# Mutations in a nanobody designed against a Bacillales DHHA1 domain-containing protein

Target sequence, possibly a single domain of the protein: TLGNVLVVYGEGWNTGILGIVASKLVGTYSRPAIVLGIDPVTGIAKGSGRSVDAFHLYQALDKHRDLMTAFGGHPMAAGLTLPAENLTELEAKLQEEASFLSKEDFRPALKREEKINIAD

Starting nanobody (VHH) sequence: QVKLQESGGGLVQPGESLTLSCAVSVRTLVFVLMGWYRQAPGKQREMVASIFRDGDAYYLDSVKGRFTVSRDNTKNTVKLQMNSLKPEDTAIYYCNALAIRSRSESLYWGQGTQVTVSS

Predicted starting complex, target first:
């Protein structure tokens, strides 16, 4: 079952595509999406986030700035840097921030993704 | 365990073609993005081509028109057709794949396959 916010990450995922991936995930799933690459030497995650109209991504991240070493951007698009060990907690906090989103907020994406059954 | 295995690398002359292929060992994950990265000696790894499950593809500018990425969603394979190869394309080519997973790493890499274009 997909969460209300998609947080995806992996080691060695260099720059150049993270924002494109995040935008595509938003377009495909109608959910905010944060995509991060982890530097395996330093343990620092850097990433891009994109959002939907119903979810103010910058404000949500700002409430949890103590988990990040840097972040910035606009209501619908953000860049962020944080220790990789904080990723699980950040994901949990963002799901909590997005708990008000309902199936109505995802309706157009659910129609487009009906043939892709990712989770139960 | 998710394993990605590249094949099809080798030594070629300028102007020749190669096809790289990458197979993924699991059937239970849906990969929303698959693609190819490369790393030449002394350089950072760079994205060469990426393809979403719906077929949308993105390319490094220097390979557009020469390289074509494709995927088979039934077999969980991704291929890179490399035409009109140049010495500057010499690198180790890595397959990667992204699955959406909750609270775990979502990105998987292969071990790489060498492509060498003689000068």
């Amino acid at each position: 079952t997909l969460g209300n916010v998609l947080v995806v990450y992996g080691e060695g995922w260099n720059t150049g595509i993270l924002g494109i991936v995040a935008s595509k995930l938003v377009g495909t799933y109608s959910r905010p999406a944060i995509v991060l690459g982890i530097d395996p030497v330093t343990g620092i995650a850097k990433g891009s986030g994109r959002s939907v109209d119903a979810f103010h991504l910058y404000q949500a991240l700002d409430k949890h700035r103590d988990l990040m070493t840097a972040f910035g951007g606009h209501p619908m698009a953000a860049g962020l840097t944080l220790p990789a060990e904080n990723l699980t907690e950040l994901e949990a906090k963002l799901q909590e921030e997005a708990s008000f989103l309902s199936k109505e907020d995802f309706r157009p994406a659910l129609k487009r993704e009906e043939k892709i059954n990712i989770a139960d | 365990q998710v394993k990605l295995q590249e094949s099809g690398g080798g030594l070629v002359q300028p102007g020749e073609s190669l096809t790289l292929s990458c197979a993924v060992s699991v059937r239970t994950l849906v990969f929303v993005l698959m693609g190819w990265y490369r790393q030449a000696p002394g350089k950072q790894r760079e994205m060469v081509a990426s393809i979403f499950r719906d077929g949308d593809a993105y390319y490094l500018d220097s390979v557009k028109g020469r390289f074509t990425v494709s995927r088979d969603n039934t077999k969980n394979t991704v291929k890179l057709q490399m035409n009109s190869l140049k010495p500057e394309d010499t690198a180790i080519y890595y397959c990667n794949a992204l699955a959406i997973r909750s609270r775990s790493e979502s990105l998987y890499w292969g071990q790489g396959t060498q492509v060498t274009v003689s000068s």

The site on this DHHA1 domain-containing protein includes a strand from Leu6 to Glu11, a loop bearing Trp13 and Ile17, and a helix presenting Ile20, Val21, Leu25 and Tyr29. Much of it is hydrophobic, with charges at Glu11, Lys24 and the nearby Glu91. In the starting binder, CDR3 covers the strand, framework residues meet the loop, and CDR1 and CDR2 face the helix.

Both chains are numbered sequentially, without an antibody numbering scheme. All structures and effects on binding are computed rather than measured. Each mutant is made from the best design so far and compared with it.

## Tyrosine in place of Leu98, lysine in place of Leu107

If the binder takes on Tyr98 and Lys107, its engagement with the target is predicted to be severely impaired. Both original leucines rest against the target's Trp13, with Leu98 also reaching Val8 and Leu107 reaching Gly10. A hydroxyl group and a charge may suit this nonpolar patch poorly, but the mutant has no reliable pose to confirm it.

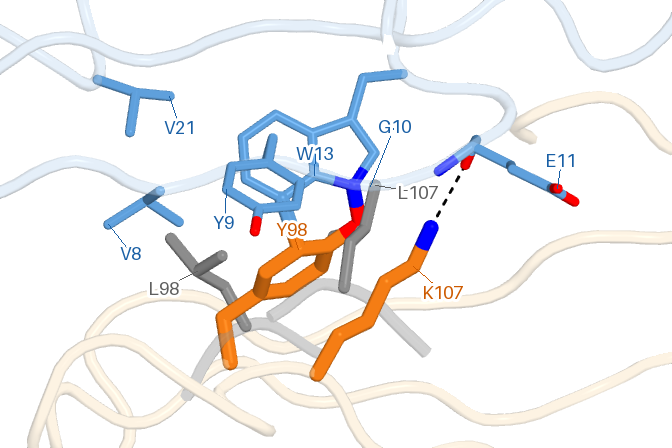
Tyr98 and Lys107 (orange) in place of the leucines (gray), with target residues including Val8, Gly10 and Trp13 (blue). Each close-up shows one of several predicted models, with close polar atoms joined by dashes; a bond that most other predictions lack is treated as absent in the text.

## Lysine in place of Arg53, leucine in place of Ser104

The thing to know about Lys53 with Leu104 is that the pair weakens the predicted interaction. Arg53 only grazes the target, and Lys53 makes no lasting contact. Ser104 has a backbone hydrogen bond to target Tyr9, whereas Leu104 lies against target Glu91. The binder shifts, and its Glu105 and Ser106 lose their packing on the target strand, which may account for the decline.

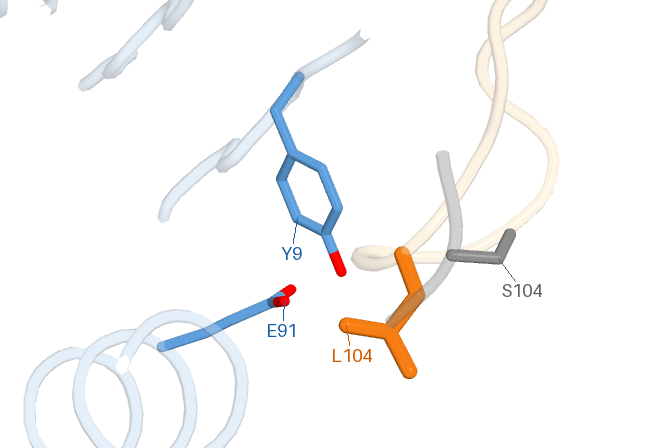
Leucine in place of Ser104, with target Tyr9 and Glu91.

## Alanine in place of Ser102, glutamate in place of Ser104

For Ala102 with Glu104, the computed verdict is neutral. Position 102 brushes target Glu91 with either side chain. Glu104 keeps only a faint contact with target Tyr9 where serine had a hydrogen bond, and the binder's Asp56 stops packing against target Lys24. These contacts appear dispensable here, but the mutations are not retained.

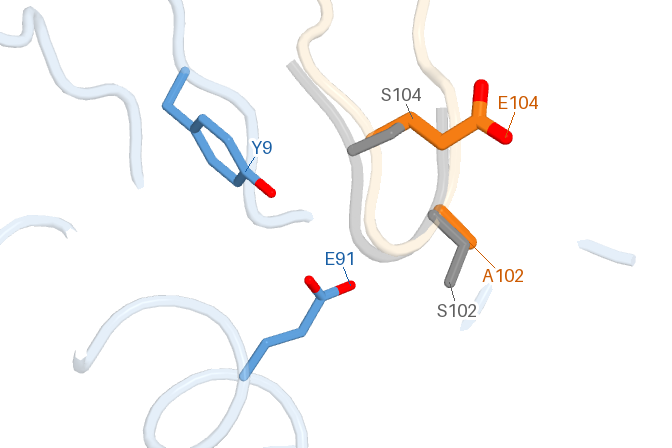
Glutamate in place of Ser104 and alanine in place of Ser102, with target Tyr9 and Glu91.

## Tyrosine in place of Leu33 and of Phe52

With Tyr33 and Tyr52, the direction of predicted binding is sharply downward. Phe52 in CDR2 lies against target Val21 and Lys24, while Leu33 in CDR1 just reaches target Trp13 and Val21. The tyrosines may crowd this surface or bury unpaired hydroxyl groups, although the mutant cannot be placed with confidence.

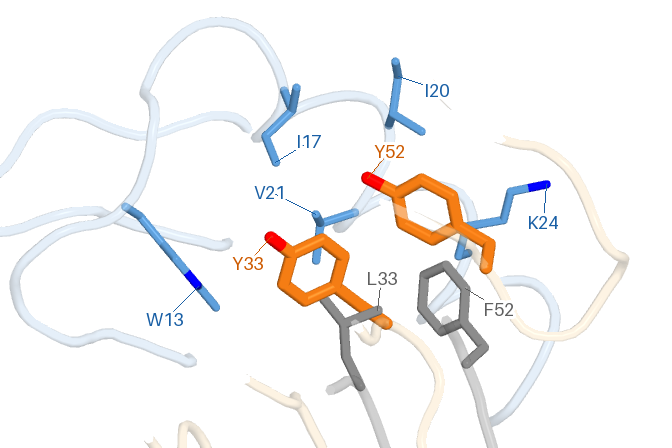
Tyrosines in place of Phe52 and Leu33, with target residues including Trp13, Val21 and Lys24.

## Glycine in place of Arg101, tyrosine in place of Arg103

Gly101 and Tyr103 amount to a large predicted setback. Arg103 contacts target Thr88 and makes a backbone hydrogen bond to Glu91, while Arg101 is marginal. Their replacements only skim the target's first two residues. The pose shifts, and despite new contacts with target Leu2 and Asn14, the binder's Glu105 and Ser106 lose their packing on the strand. Glu105 also ends up near the like-charged target Glu91, a plausible further cost.

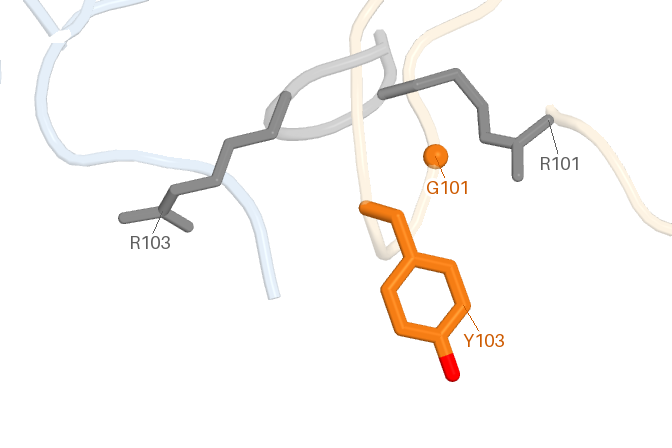
Tyrosine in place of Arg103 and glycine in place of Arg101, with the old binder laid onto the new pose and no target residue near enough to draw.

## Glutamate in place of Asp56, phenylalanine in place of Ser106

Introduced into the binder, Glu56 and Phe106 give an improved predicted affinity. Glu56 keeps the salt bridge to target Lys24, though not the packing that aspartate made. Phe106 lies against both Val8 and Tyr9 of the target strand, where serine had packing on Val8 and a backbone hydrogen bond with Tyr9. The ring plausibly buries more nonpolar surface.

The pose also shifts. The binder gains contacts with target Thr28 and Asn14, its Leu98 leaves target Val8, and its Glu105 leaves both target Tyr9 and the like-charged Glu11. Neither mutation can be credited alone, and both are carried forward.

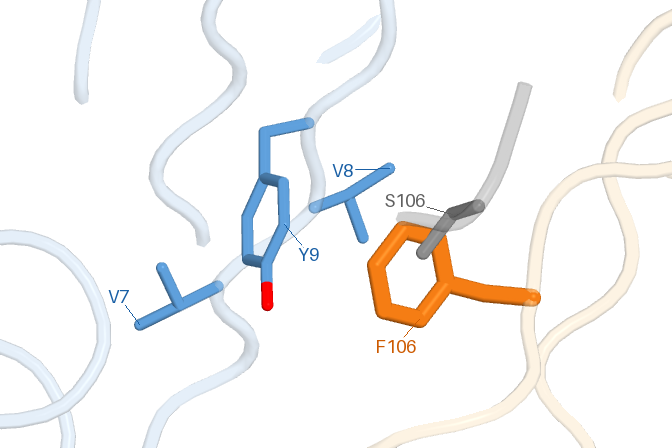
Phenylalanine in place of Ser106, with target Val7, Val8 and Tyr9.

## Proline in place of Glu56, phenylalanine in place of Leu107

If the binder adopts Pro56 and Phe107, its engagement is expected to suffer greatly. Phe107 adds target Val8, Tyr9 and Gly10 to the Trp13 contact that leucine makes. However, Pro56 gives up the salt bridge to target Lys24, and framework Tyr37 loses its hydrogen bond to target Asn14. The wider packing apparently cannot offset these losses, and proline may also distort CDR2.

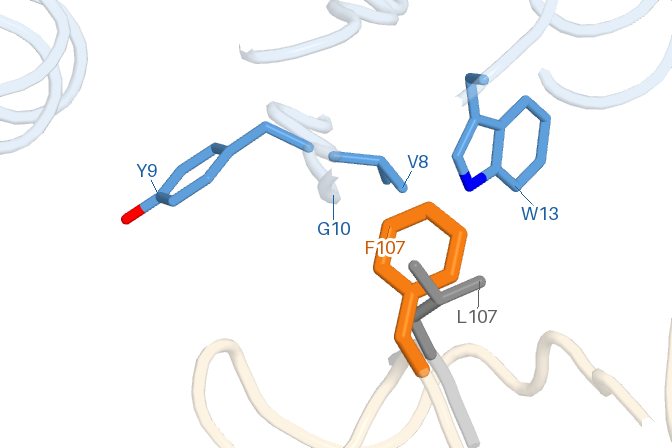
Phenylalanine in place of Leu107, with target Val8, Tyr9, Gly10 and Trp13.

## Glutamate in place of Asp54, phenylalanine in place of Leu98

The main finding for Glu54 with Phe98 is a much weaker modelled interaction. Position 54 retains its salt bridge to target Lys24, and Phe98 adds target Val8 and Val21 to the existing Trp13 and Leu25 contacts. Elsewhere, the binder's Val32 and Arg103 lose their packing on target Thr28 and Gly3, respectively. The ring may be too bulky, but the contacts do not clearly explain so large a decline.

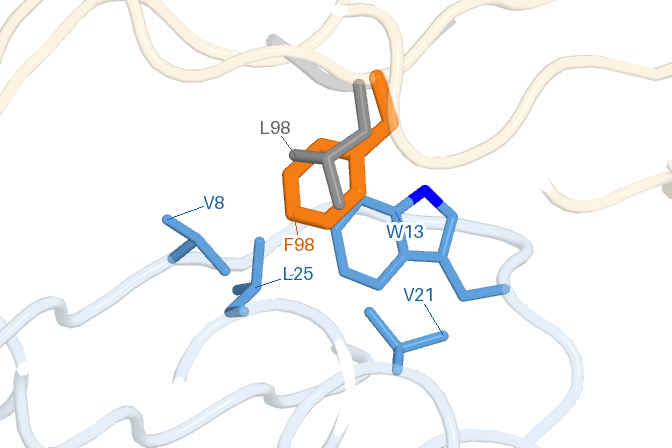
Phenylalanine in place of Leu98, with target Val8, Trp13, Val21 and Leu25.

## Alanine in place of Ser50, histidine in place of Phe52

Evaluated together, Ala50 and His52 return a heavy predicted loss. Ser50 hardly reaches target Ile17, whereas Phe52 spans Ile20, Val21 and Lys24 on the target helix. No dependable pose emerges, but the smaller, more polar histidine is plausibly a poor cover for that surface.

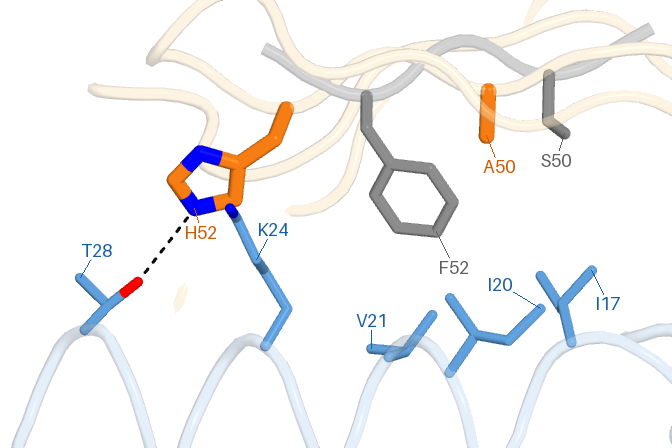
Histidine in place of Phe52 and alanine in place of Ser50, with target residues including Ile17, Ile20, Val21 and Lys24.

## Arginine in place of Asp54, leucine in place of Phe106

Computed binding moves steeply downward with Arg54 and Leu106. Arginine puts a positive charge where aspartate pairs with target Lys24, and leucine removes the ring that covers target Val8 and Tyr9. Either repulsion or reduced packing could be responsible, and the complex is too uncertain to show new contacts.

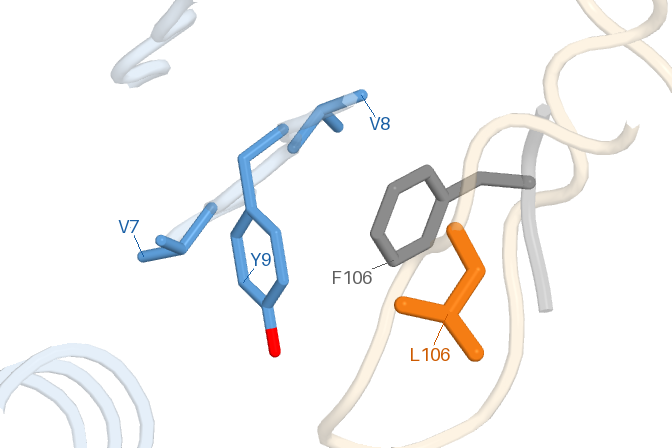
Leucine in place of Phe106, with target Val7, Val8 and Tyr9.

## Asparagine in place of Asp54, leucine in place of Ile100

In summary, Asn54 with Leu100 is a major predicted setback. Asparagine resembles aspartate in size but cannot form a salt bridge with target Lys24. Ile100 sits among target Leu2, Leu6, Val8, Leu25 and Tyr29, a cluster that may be sensitive to side-chain branching. Although both mutations look conservative, the mutant has no trustworthy placement, and their effects cannot be separated.

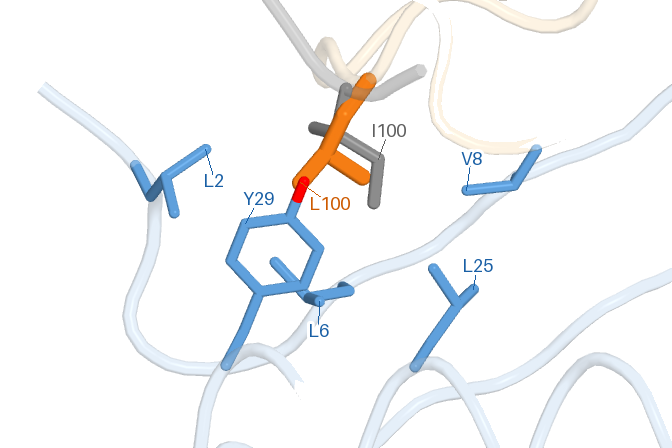
Leucine in place of Ile100, with target Leu2, Leu6, Val8, Leu25 and Tyr29.

## Arginine in place of Ser102, glycine in place of Leu107

Once in the binder, Arg102 and Gly107 leave its predicted affinity badly compromised. Arg102, like serine, makes only glancing contacts. Gly107 has no side chain to replace leucine against target Trp13, and it may loosen CDR3. Contacts form with target Val8, Glu11 and Ile17, but the binder's Val32, Leu98 and Ile100 each lose a packing partner.

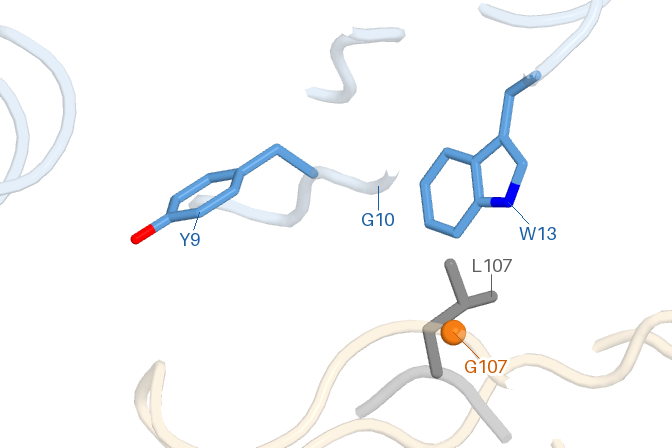
Glycine in place of Leu107, with target Tyr9, Gly10 and Trp13.

## Arginine in place of Asp54, lysine in place of Tyr58

If the binder carries Arg54 and Lys58, its engagement is predicted to be far poorer. The pair removes an acidic partner of target Lys24 and the ring that rests on target Ile17 and Ile20. Two added positive charges in CDR2 may repel that lysine, though no convincing pose is available to check.

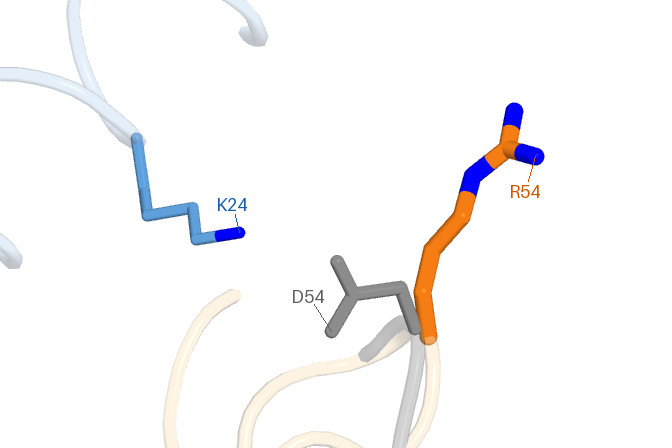
Arginine in place of Asp54 beside target Lys24, with the mutant laid onto the earlier design's pose.

## Threonine in place of Asp54, methionine in place of Leu98

The key point about Thr54 with Met98 is that the pair greatly weakens the computed interaction. Threonine offers target Lys24 no charge, and flexible methionine may fit target Trp13 and Leu25 less snugly than leucine. The binding geometry is unresolved, as in each earlier mutant lacking an acid at position 54, which suggests that this charge matters.

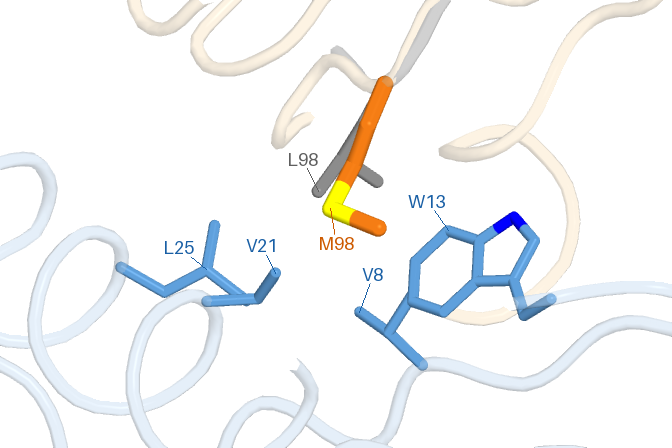
Methionine in place of Leu98, laid onto the earlier design's pose, with target Val8, Trp13, Val21 and Leu25.

## Glutamate in place of Asp54, lysine in place of Arg101

For Glu54 with Lys101, the computed verdict is a gain. Glu54 keeps the salt bridge to target Lys24 and also packs against it, plausibly through its extra methylene group. Lys101 lightly touches target Leu2, where arginine had no stable contact, and the binder's Ile100 loses its contact with target Val8.

Both mutations are carried forward. Glu54 also appears in the poorly performing Phe98 mutant, so the ring now seems the likelier cause of that loss, although a benefit from Lys101 cannot be excluded.

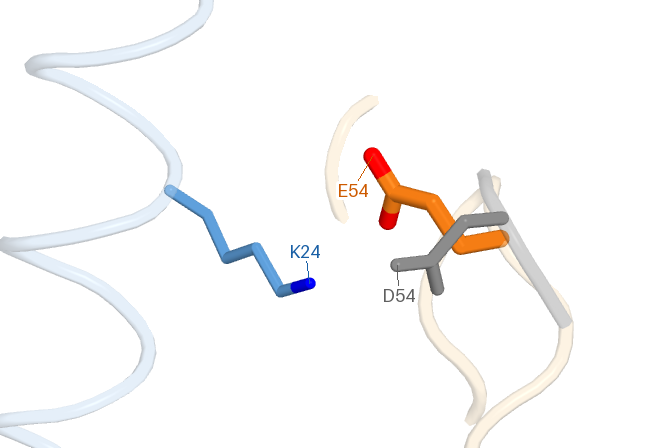
Glutamate in place of Asp54, with target Lys24.

## Serine in place of Phe52, tyrosine in place of Phe106

With Ser52 and Tyr106, expected binding heads strongly downward. Serine is probably too small and polar to cover target Ile20, Val21 and Lys24 as Phe52 does. Tyr106 adds a hydroxyl to the ring that lay against target Val8 and Tyr9. The mutant's position on the target is uncertain, and each mutation's share is unknown.

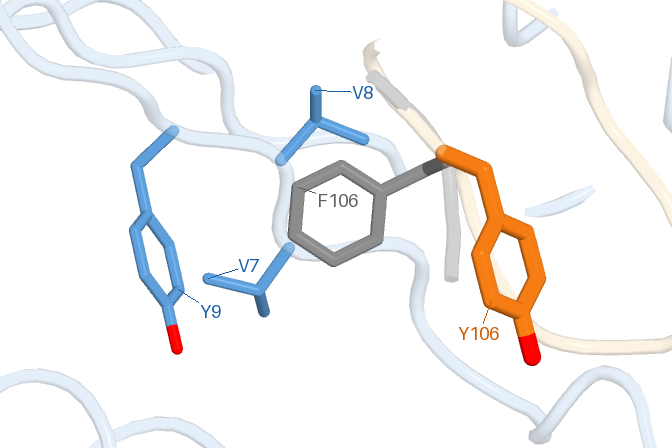
Tyrosine in place of Phe106, laid onto the earlier design's pose, with target Val7, Val8 and Tyr9.

## Leucine in place of Ser50, glycine in place of Ser102

Leu50 and Gly102 add up to a severe predicted setback. Ser50 has no persistent target contact, Ser102 only brushes target Thr1 and Leu2, and the mutant yields no reliable complex, so the contacts do not explain the result. Crowding near CDR2 or added flexibility in CDR3 are possibilities.

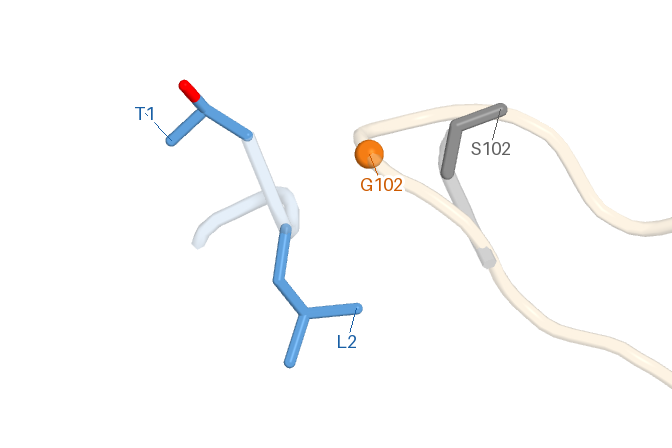
Glycine in place of Ser102, with target Thr1 and Leu2.

## Serine in place of Leu33, tyrosine in place of Arg103

Introduced together, Ser33 and Tyr103 give a much lower predicted affinity. In the best design so far, Arg103 forms a salt bridge with target Glu91, a backbone hydrogen bond with Thr1, and packing contacts with Gly3 and Gln95. Tyrosine cannot supply that charge. Leu33 has little target contact but may support neighbouring binder residues. Without a credible pose, both explanations remain tentative.

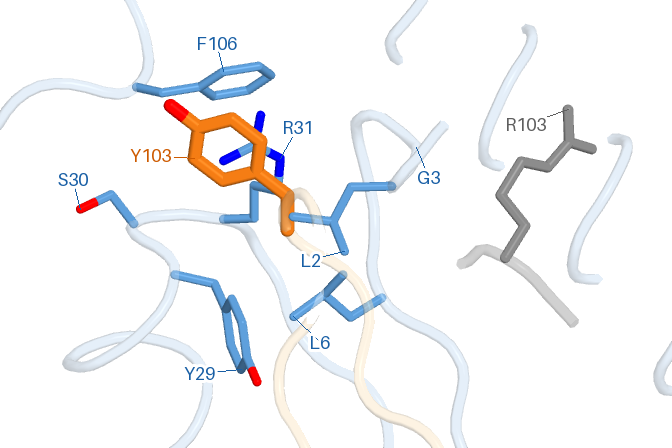
Tyrosine in place of Arg103, laid onto the earlier design's pose, with target residues including Leu2, Gly3, Leu6 and Tyr29.

## The final design and what the target favors

The best design overall has this sequence: QVKLQESGGGLVQPGESLTLSCAVSVRTLVFVLMGWYRQAPGKQREMVASIFREGEAYYLDSVKGRFTVSRDNTKNTVKLQMNSLKPEDTAIYYCNALAIKSRSEFLYWGQGTQVTVSS

It carries glutamate in place of both Asp54 and Asp56, lysine in place of Arg101, and phenylalanine in place of Ser106. It is predicted to bind far better than the starting design, and its interface is modelled with confidence.

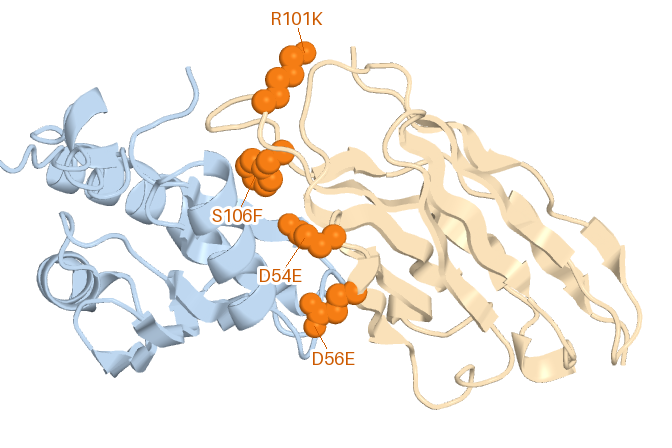
The final complex, with the target in pale blue, the binder in pale orange and the side chains that differ from the start as orange spheres.

In CDR2, the predictions favor an acid at position 54 facing target Lys24, with glutamate in the best combination. Glutamate is also compatible at 56, although it is not among the main final contacts. Beside them, the binder's Phe52 and Tyr58 provide aromatic cover for target Ile17, Ile20 and Val21.

In CDR3, the predictions favor leucines at 98 and 107 against target Trp13, isoleucine at 100 among target Leu2, Leu6, Leu25 and Tyr29, and phenylalanine at 106 over target Val8 and Tyr9. Arginine at 103 complements target Glu91. The unmutated Val30 and Val32 of CDR1 add packing on the target helix, and framework Tyr37 meets target Trp13 and Asn14.

The predictions disfavor mutants that neutralize or reverse the charge at binder position 54, make 52 more polar, put proline at 56, or replace Leu98, Ile100, Arg103 or Leu107. Additional contacts from a larger side chain do not by themselves signal a better design. Because every mutation is tested with a partner, these preferences for individual positions remain inferences.